# Minibinder variants against an AraC-family multidrug resistance activator

The target was an AraC-family multidrug resistance transcriptional activator from Enterobacterales.

Target sequence: MSDKFGEAVINDLKMWIERNLHMKLNINDVAAHSGYSKFYIQRLFRKVTGESIARHIRERKLEHARRDLESSNLSVLEIAHKYGFDTQQLFTRVFKKRFSIPPASYRQCHLKDIL

Starting binder sequence: DPAEELFIELLARAVVEVRRESGRPGSPEEELAAARSFVREHPAPPNIDPETLARLLVLAIKFLLEEQGLPVDEELVTPIAVEAAREYLRRLRA

Folding the sequences together gives this model.
């Protein structure tokens, strides 16, 4: 029997995560939304998607932040708060680790590319 | 397990009601068997809030309908799932 139900649970969870990227989404919040234990939902998520819930959330937040750096006038501080980072410093560190340059530099490089 | 049997009963009744309201009535005995088979593979979480349980029931009802090749009308399924969730929690805690 295929695990089509498990896929439906994870797809519903991914849609909820996408709508709630503004929150500090920890595993307790995700498990509470799913209705399953932290252990079960983490295992199911990895089985269906190939990645951890935490990695998925981080990647989605960073991609949205990257788009906001390109397409909005929001400050780096405002973007950090928009995606639930406790501090601009934390956001900057995580962003740089993912994209190899800090957010302010990323925005500046993008502006040079379109001019 | 009495909570599991209650969940199976209410899931089956919810599917029967959805099918009846959509003009595609089925066999209550077959829906009970399908619900039992579903719960054997997908454990129902205990002690969850009504909104979360209703959401899981929507997904379970949709899955059972789709396994039978039946259409899914979420506007019909959702209120039936909400009522089933409330009944389950009421009876579990009685």

All structures and binding outcomes here are computational predictions, and none was measured experimentally.

## Round 1: F38->R/L59->D/E67->Q

Binder F38 rested on target F5, L59 lay against target V9 and D12, and E67 grazed target K4. The triple change was strongly disfavored by the calculation, which found no reliable binding mode. Charges at two hydrophobic contacts were the likely cause, particularly an aspartate facing the target's own D12, although no change was isolated.

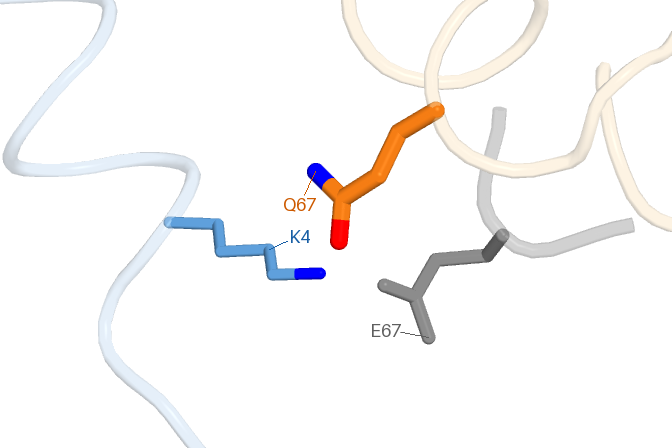
E67->Q near target K4, with the old side chain gray, the new one orange and target residues blue. Here and below, any dashes link polar atoms that lie close in one sampled model; the discussion ignores those that don't recur across predictions.

## Round 2: S22->Q/R24->L

Neither S22, in the binder's first helix, nor R24, in the following loop, touched the target consistently. Computed binding was essentially unchanged, and the starting design remained the incumbent. Both replacements also stayed clear of the interface, which probably explained their neutrality.

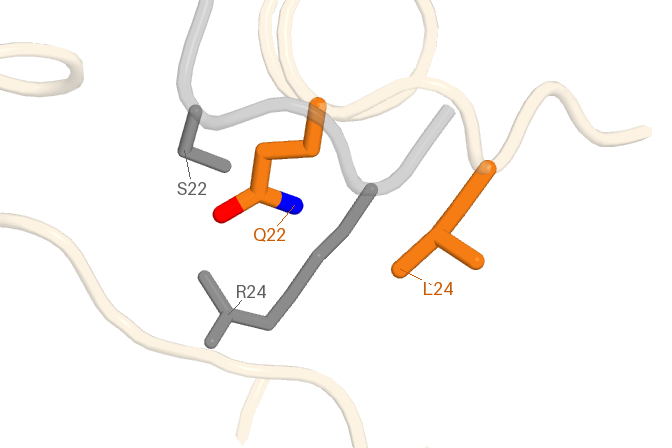
S22->Q/R24->L, with no target residue close enough to draw.

## Round 3: R55->I/L59->M/A60->H

In the binder's third helix, R55 formed a salt bridge with target D12 and hydrogen-bonded to target H33, including its backbone. L59 met target V9 and D12, while A60 brushed target F5. The variant badly underperformed in silico and could not be placed with confidence. Isoleucine could supply none of arginine's polar bonds, and histidine may have crowded F5.

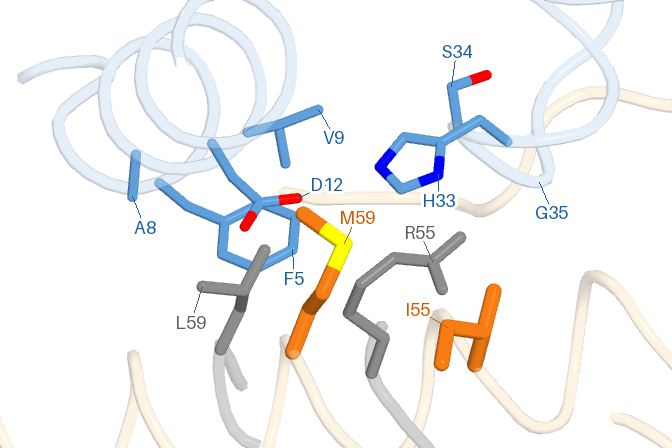
R55->I/L59->M beside target F5, A8, V9, D12 and H33.

## Round 4: E41->Q/L59->Y

Binder E41 had no persistent partner, whereas L59 contacted target V9 and D12. The calculation neither favored nor disfavored the pair, so it was not retained. Y59 reached additionally to target F5 and A8 and hydrogen-bonded to D12, and binder H42 and P43 engaged target Y40. Lost packing against target K4, H33 and G35 may have offset these gains.

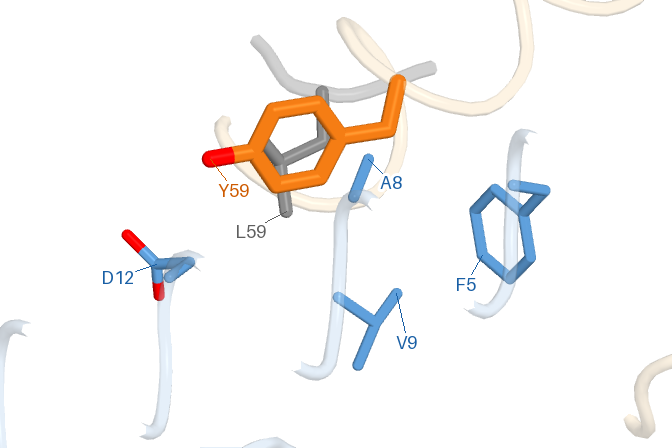
L59->Y with target F5, A8, V9 and D12.

## Round 5: F38->I/R55->N

This round altered the binder's F38 contact with target F5 and its R55 bonds to target D12 and H33. Computed binding fell sharply, leaving no dependable pose. Asparagine, short and neutral, could not reproduce the salt bridge, though the branched isoleucine may also have fitted poorly.

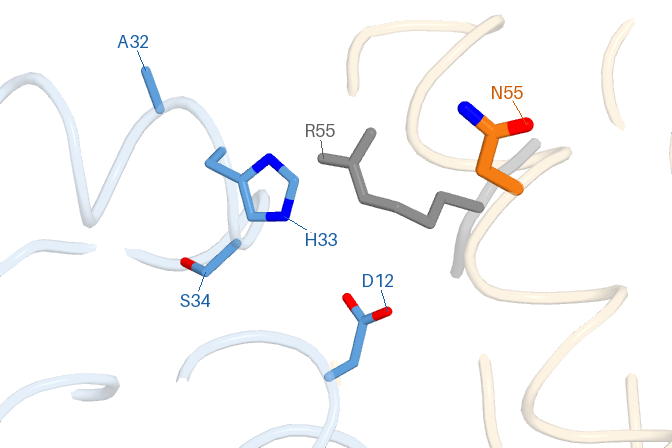
R55->N near target D12, A32, H33 and S34.

## Round 6: L56->E

Binder L56, in the third helix, leaned against Y36 in a target loop. Glutamate was predicted to destabilize the complex severely, and no credible arrangement emerged. This lone change suggested that the site needed a nonpolar side chain, since burying a carboxylate sacrifices its hydration.

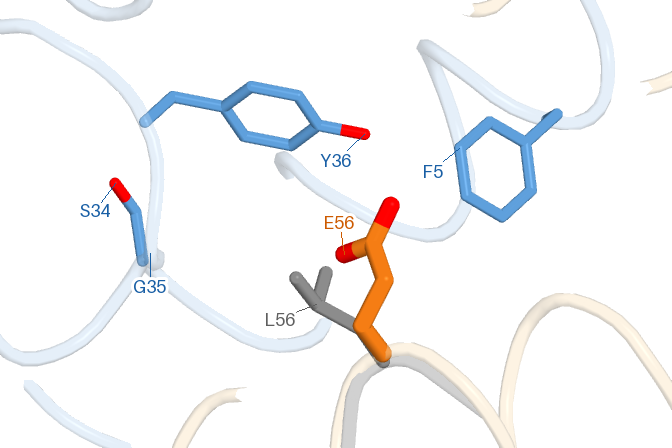
L56->E near target F5, S34, G35 and Y36.

## Round 7: T52->I/L56->I/L59->M

Along the binder's third helix, T52 skimmed target residues A32 to G35, L56 met target Y36, and L59 met target V9 and D12. The variant outperformed the incumbent in silico and replaced it. I52 settled against target H33, which R55 still hydrogen-bonded but no longer packed against. I56 kept Y36, and M59 spanned target F5, A8 and V9. Better hydrophobic coverage plausibly accounted for the gain, which could not be assigned to one change.

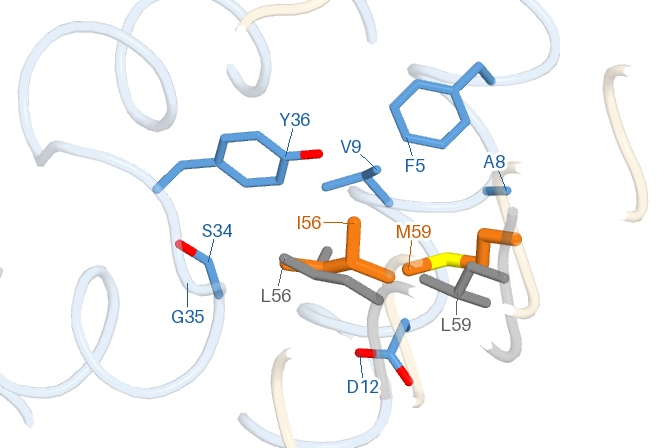
L56->I/L59->M with target F5, A8, V9, D12 and Y36.

## Round 8: H42->P/A60->D/F63->Y

Binder H42, in a loop, and F63, in the third helix, both contacted target F5. F63 also met target K4, and A60 lay at the edge of F5. The calculation heavily disfavored this combination and yielded no trustworthy complex. A charge beside the F5 ring, a stiffened loop or the added hydroxyl could each have contributed.

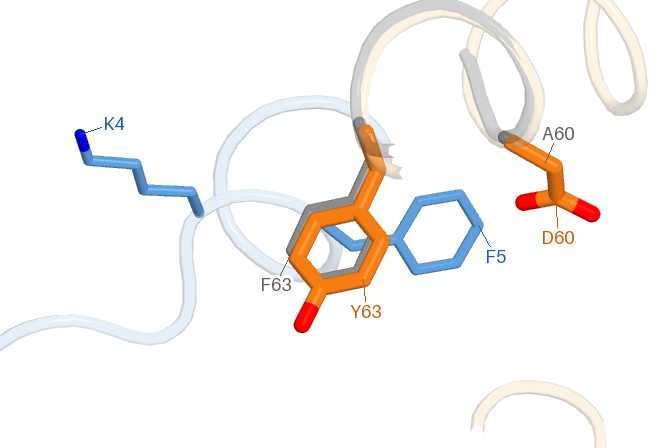
A60->D/F63->Y near target K4 and F5.

## Round 9: F38->A

From the binder's second helix, F38 pressed against target F5. With alanine there, computed binding dropped steeply and the placement became uncertain. A methyl group was presumably too small to cover F5 or to support the surrounding binder helices.

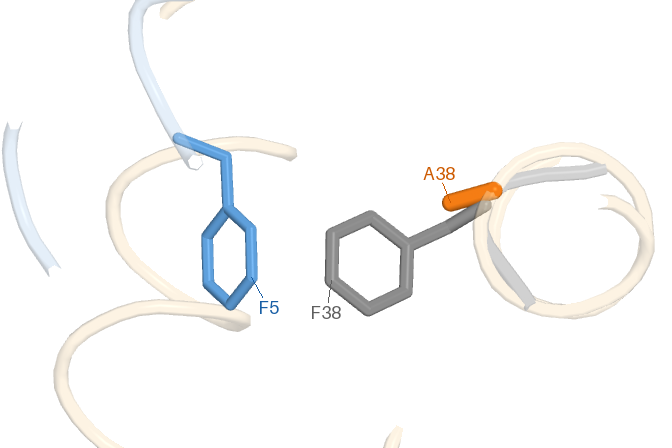
F38->A near target F5.

## Round 10: F63->W

Binder F63 sat against K4 and F5 at the start of a target helix. Tryptophan was predicted to destabilize the complex. It kept both partners, so the contacts did not explain the loss, although the larger ring may have been harder to accommodate.

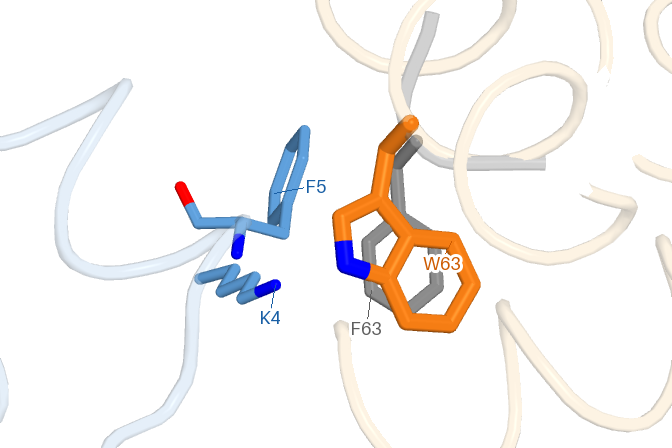
F63->W with target K4 and F5.

## Round 11: P45->L

In the incumbent, loop residue P45 only grazed target G35 and Y36. Computed binding went down with leucine. L45 nevertheless made a backbone hydrogen bond to G35 and contacted target G35, Y36 and S37. Binder R55 lost its bond to the target H33 backbone, and this, or the loss of proline's rigidity, may have outweighed the additions.

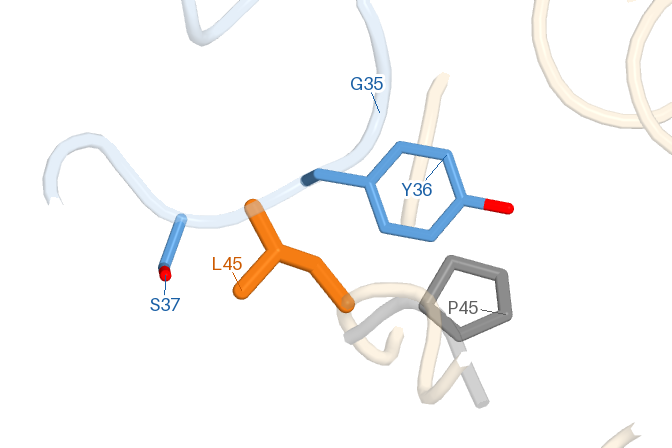
P45->L with target G35, Y36 and S37.

## Round 12: A60->E/F63->W

Binder A60 lightly touched target F5, and F63 covered target K4 and F5. The pair underperformed the incumbent in silico. E60 met F5 and hydrogen-bonded to target Y36, but W63 left K4, binder R55 lost a bond to target H33, and M59 left target A8. Because tryptophan alone had already been disfavored, the glutamate's own effect was unclear.

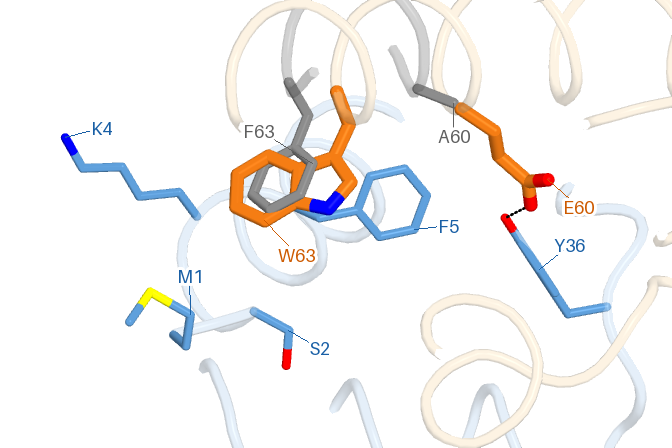
A60->E/F63->W with target M1, S2, K4, F5 and Y36.

## Round 13: P43->E/R55->I/I56->L

Binder P43 lay on target Y40, R55 bonded to target D12 and H33, and I56 touched target Y36. These changes were predicted to destabilize the complex greatly, and no convincing pose remained. Leucine had been accommodated at 56 in the starting design, so suspicion fell mainly on the missing arginine, with E43 a possible contributor.

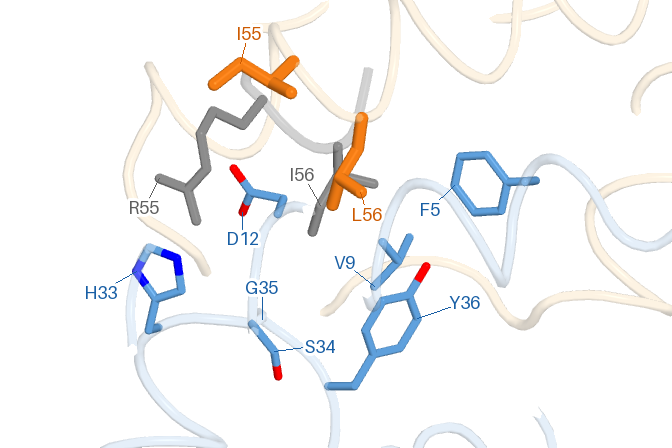
R55->I/I56->L near target D12, H33, G35 and Y36.

## Round 14: I52->L/M59->E

Binder I52 contacted target H33, while M59 covered target F5, A8 and V9. Computed binding plunged, with no well-defined complex. Glutamate seemed a likelier cause than the conservative leucine, since it would bring negative charge onto a hydrophobic patch beside target D12, as aspartate had in round 1.

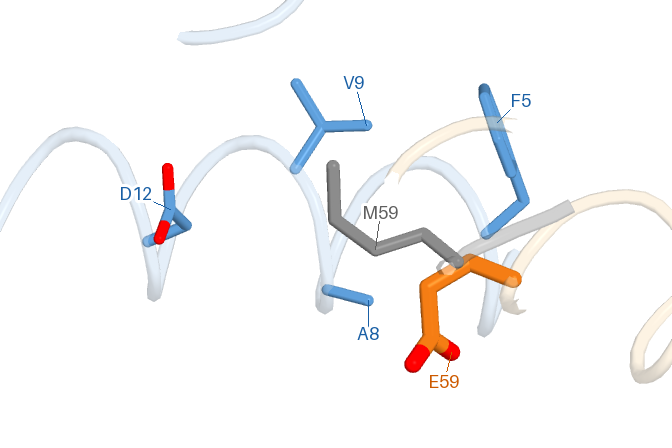
M59->E near target F5, A8, V9 and D12.

## Round 15: P46->V/F63->A

Binder loop residue P46 brushed target G35 and Y36, and F63 lay against target K4 and F5. The calculation favored this variant, which became the incumbent. V46 contacted Y36, and both V46 and N47 formed backbone hydrogen bonds with G35. A63 still touched F5, binder A60 closed onto it, and binder H42 hydrogen-bonded to target D3. Replacing proline freed a backbone NH, and removing the ring may have allowed a closer approach, but the two effects were not separated.

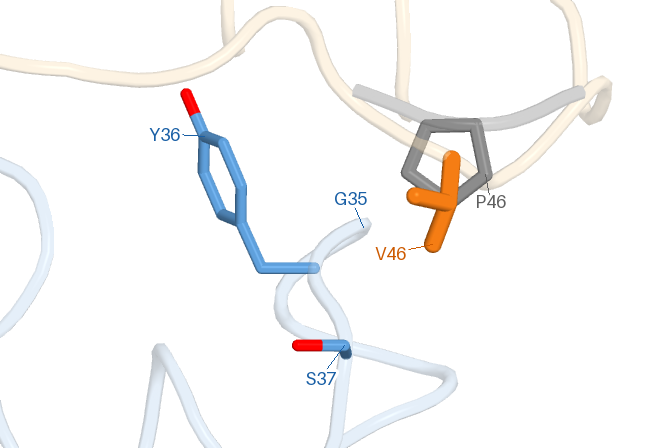
P46->V with target G35, Y36 and S37.

## Round 16: F38->L

Binder F38 still rested on target F5. Leucine was predicted to stabilize the complex and was carried forward. L38 kept that contact, while binder M59 reached target D12 and A63 reached target K4. Leucine apparently retained the hydrophobic bulk that alanine lacked while letting the third helix sit closer.

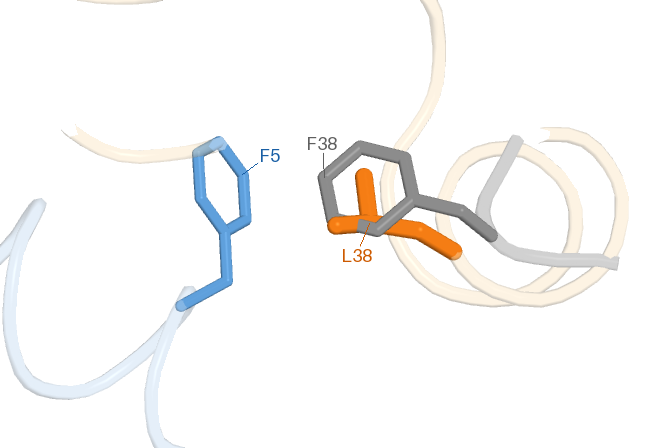
F38->L with target F5.

## Round 17: S37->G

S37, in the binder's second helix, made no lasting contact with the target. Glycine performed about as well in silico and was not adopted. It likewise touched no target residue steadily, and any cost to the helix was not apparent.

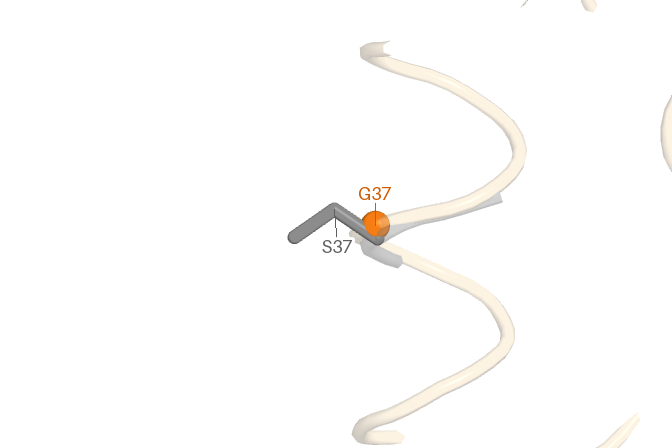
S37->G, with no target residue near enough to show.

## Round 18: I8->E/V18->A/M59->K

I8 and V18, in the binder's first helix, lay outside the interface, whereas M59 contacted target F5, A8, V9 and D12. The combination was disfavored by the calculation. K59 kept all those partners and added a salt bridge to D12. That bridge may not have repaid partial burial of the charge, or the first-helix changes may have weakened the binder's fold.

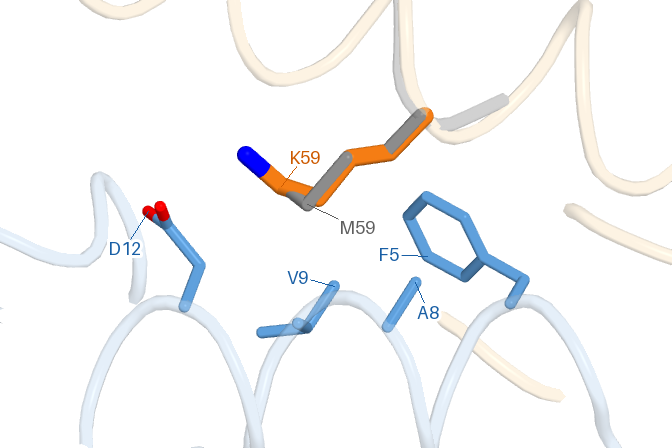
M59->K with target F5, A8, V9 and D12.

## Round 19: E41->N/P43->K/A60->L

Binder E41 sat near the like-charged target D3, P43 lay on target Y40, and A60 touched target F5. Computed binding declined, and the incumbent stood. K43 formed backbone hydrogen bonds with target Y36 and Y40, and L60 contacted target F5 and A8. However, the binder shifted, V46 lost target G35 and Y36, and N47 lost its bond to target A32. The bulkier L60 or the altered loop may have displaced it.

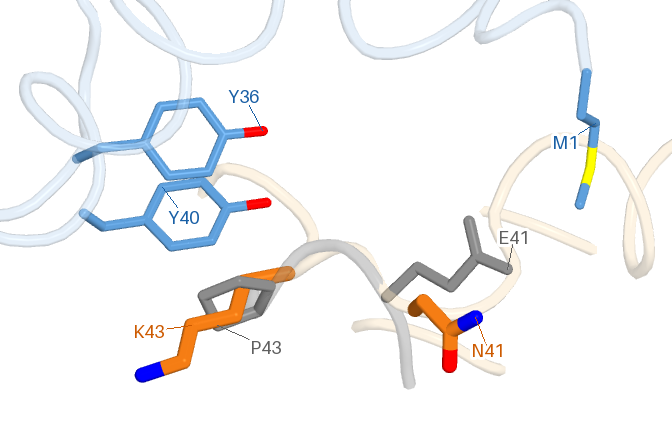
E41->N/P43->K with target M1, Y36 and Y40.

## The final design

The best design came from round 16 and carried F38->L/P46->V/T52->I/L56->I/L59->M/F63->A. It far outperformed the starting design in silico, with a confidently predicted interface.

Final binder sequence: DPAEELFIELLARAVVEVRRESGRPGSPEEELAAARSLVREHPAPVNIDPEILARILVMAIKALLEEQGLPVDEELVTPIAVEAAREYLRRLRA

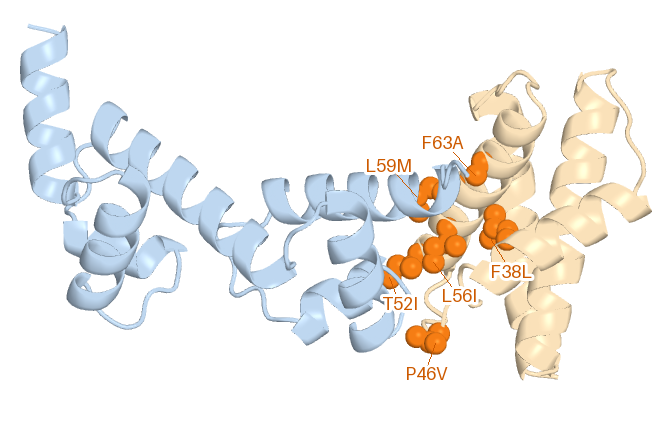
The final complex, with the target pale blue, the binder pale orange and side chains differing from the start as orange spheres.

## What the predictions favored

The predictions favored a close, largely nonpolar fit around target F5. This meant leucine at binder 38, isoleucine at 56 against target F5 and Y36, methionine at 59 across target F5, A8 and V9, and small alanines at 60 and 63. Only L38 was established by a single change.

Polar recognition centered on binder R55, paired with target D12 and H33, with I52 also against H33. Every variant lacking this arginine fared far worse, though each carried other changes. The binder loop contributed backbone bonds from V46 and N47 to target G35, while H42 and P43 met target Y40.

The clearest things to avoid were alanine at binder 38, glutamate at 56, leucine at 45 and tryptophan at 63. Charged residues at 59 and larger ones at 60 also appeared only in disfavored variants. New contacts did not by themselves raise computed binding, especially when existing bonds to target H33 or G35 were lost.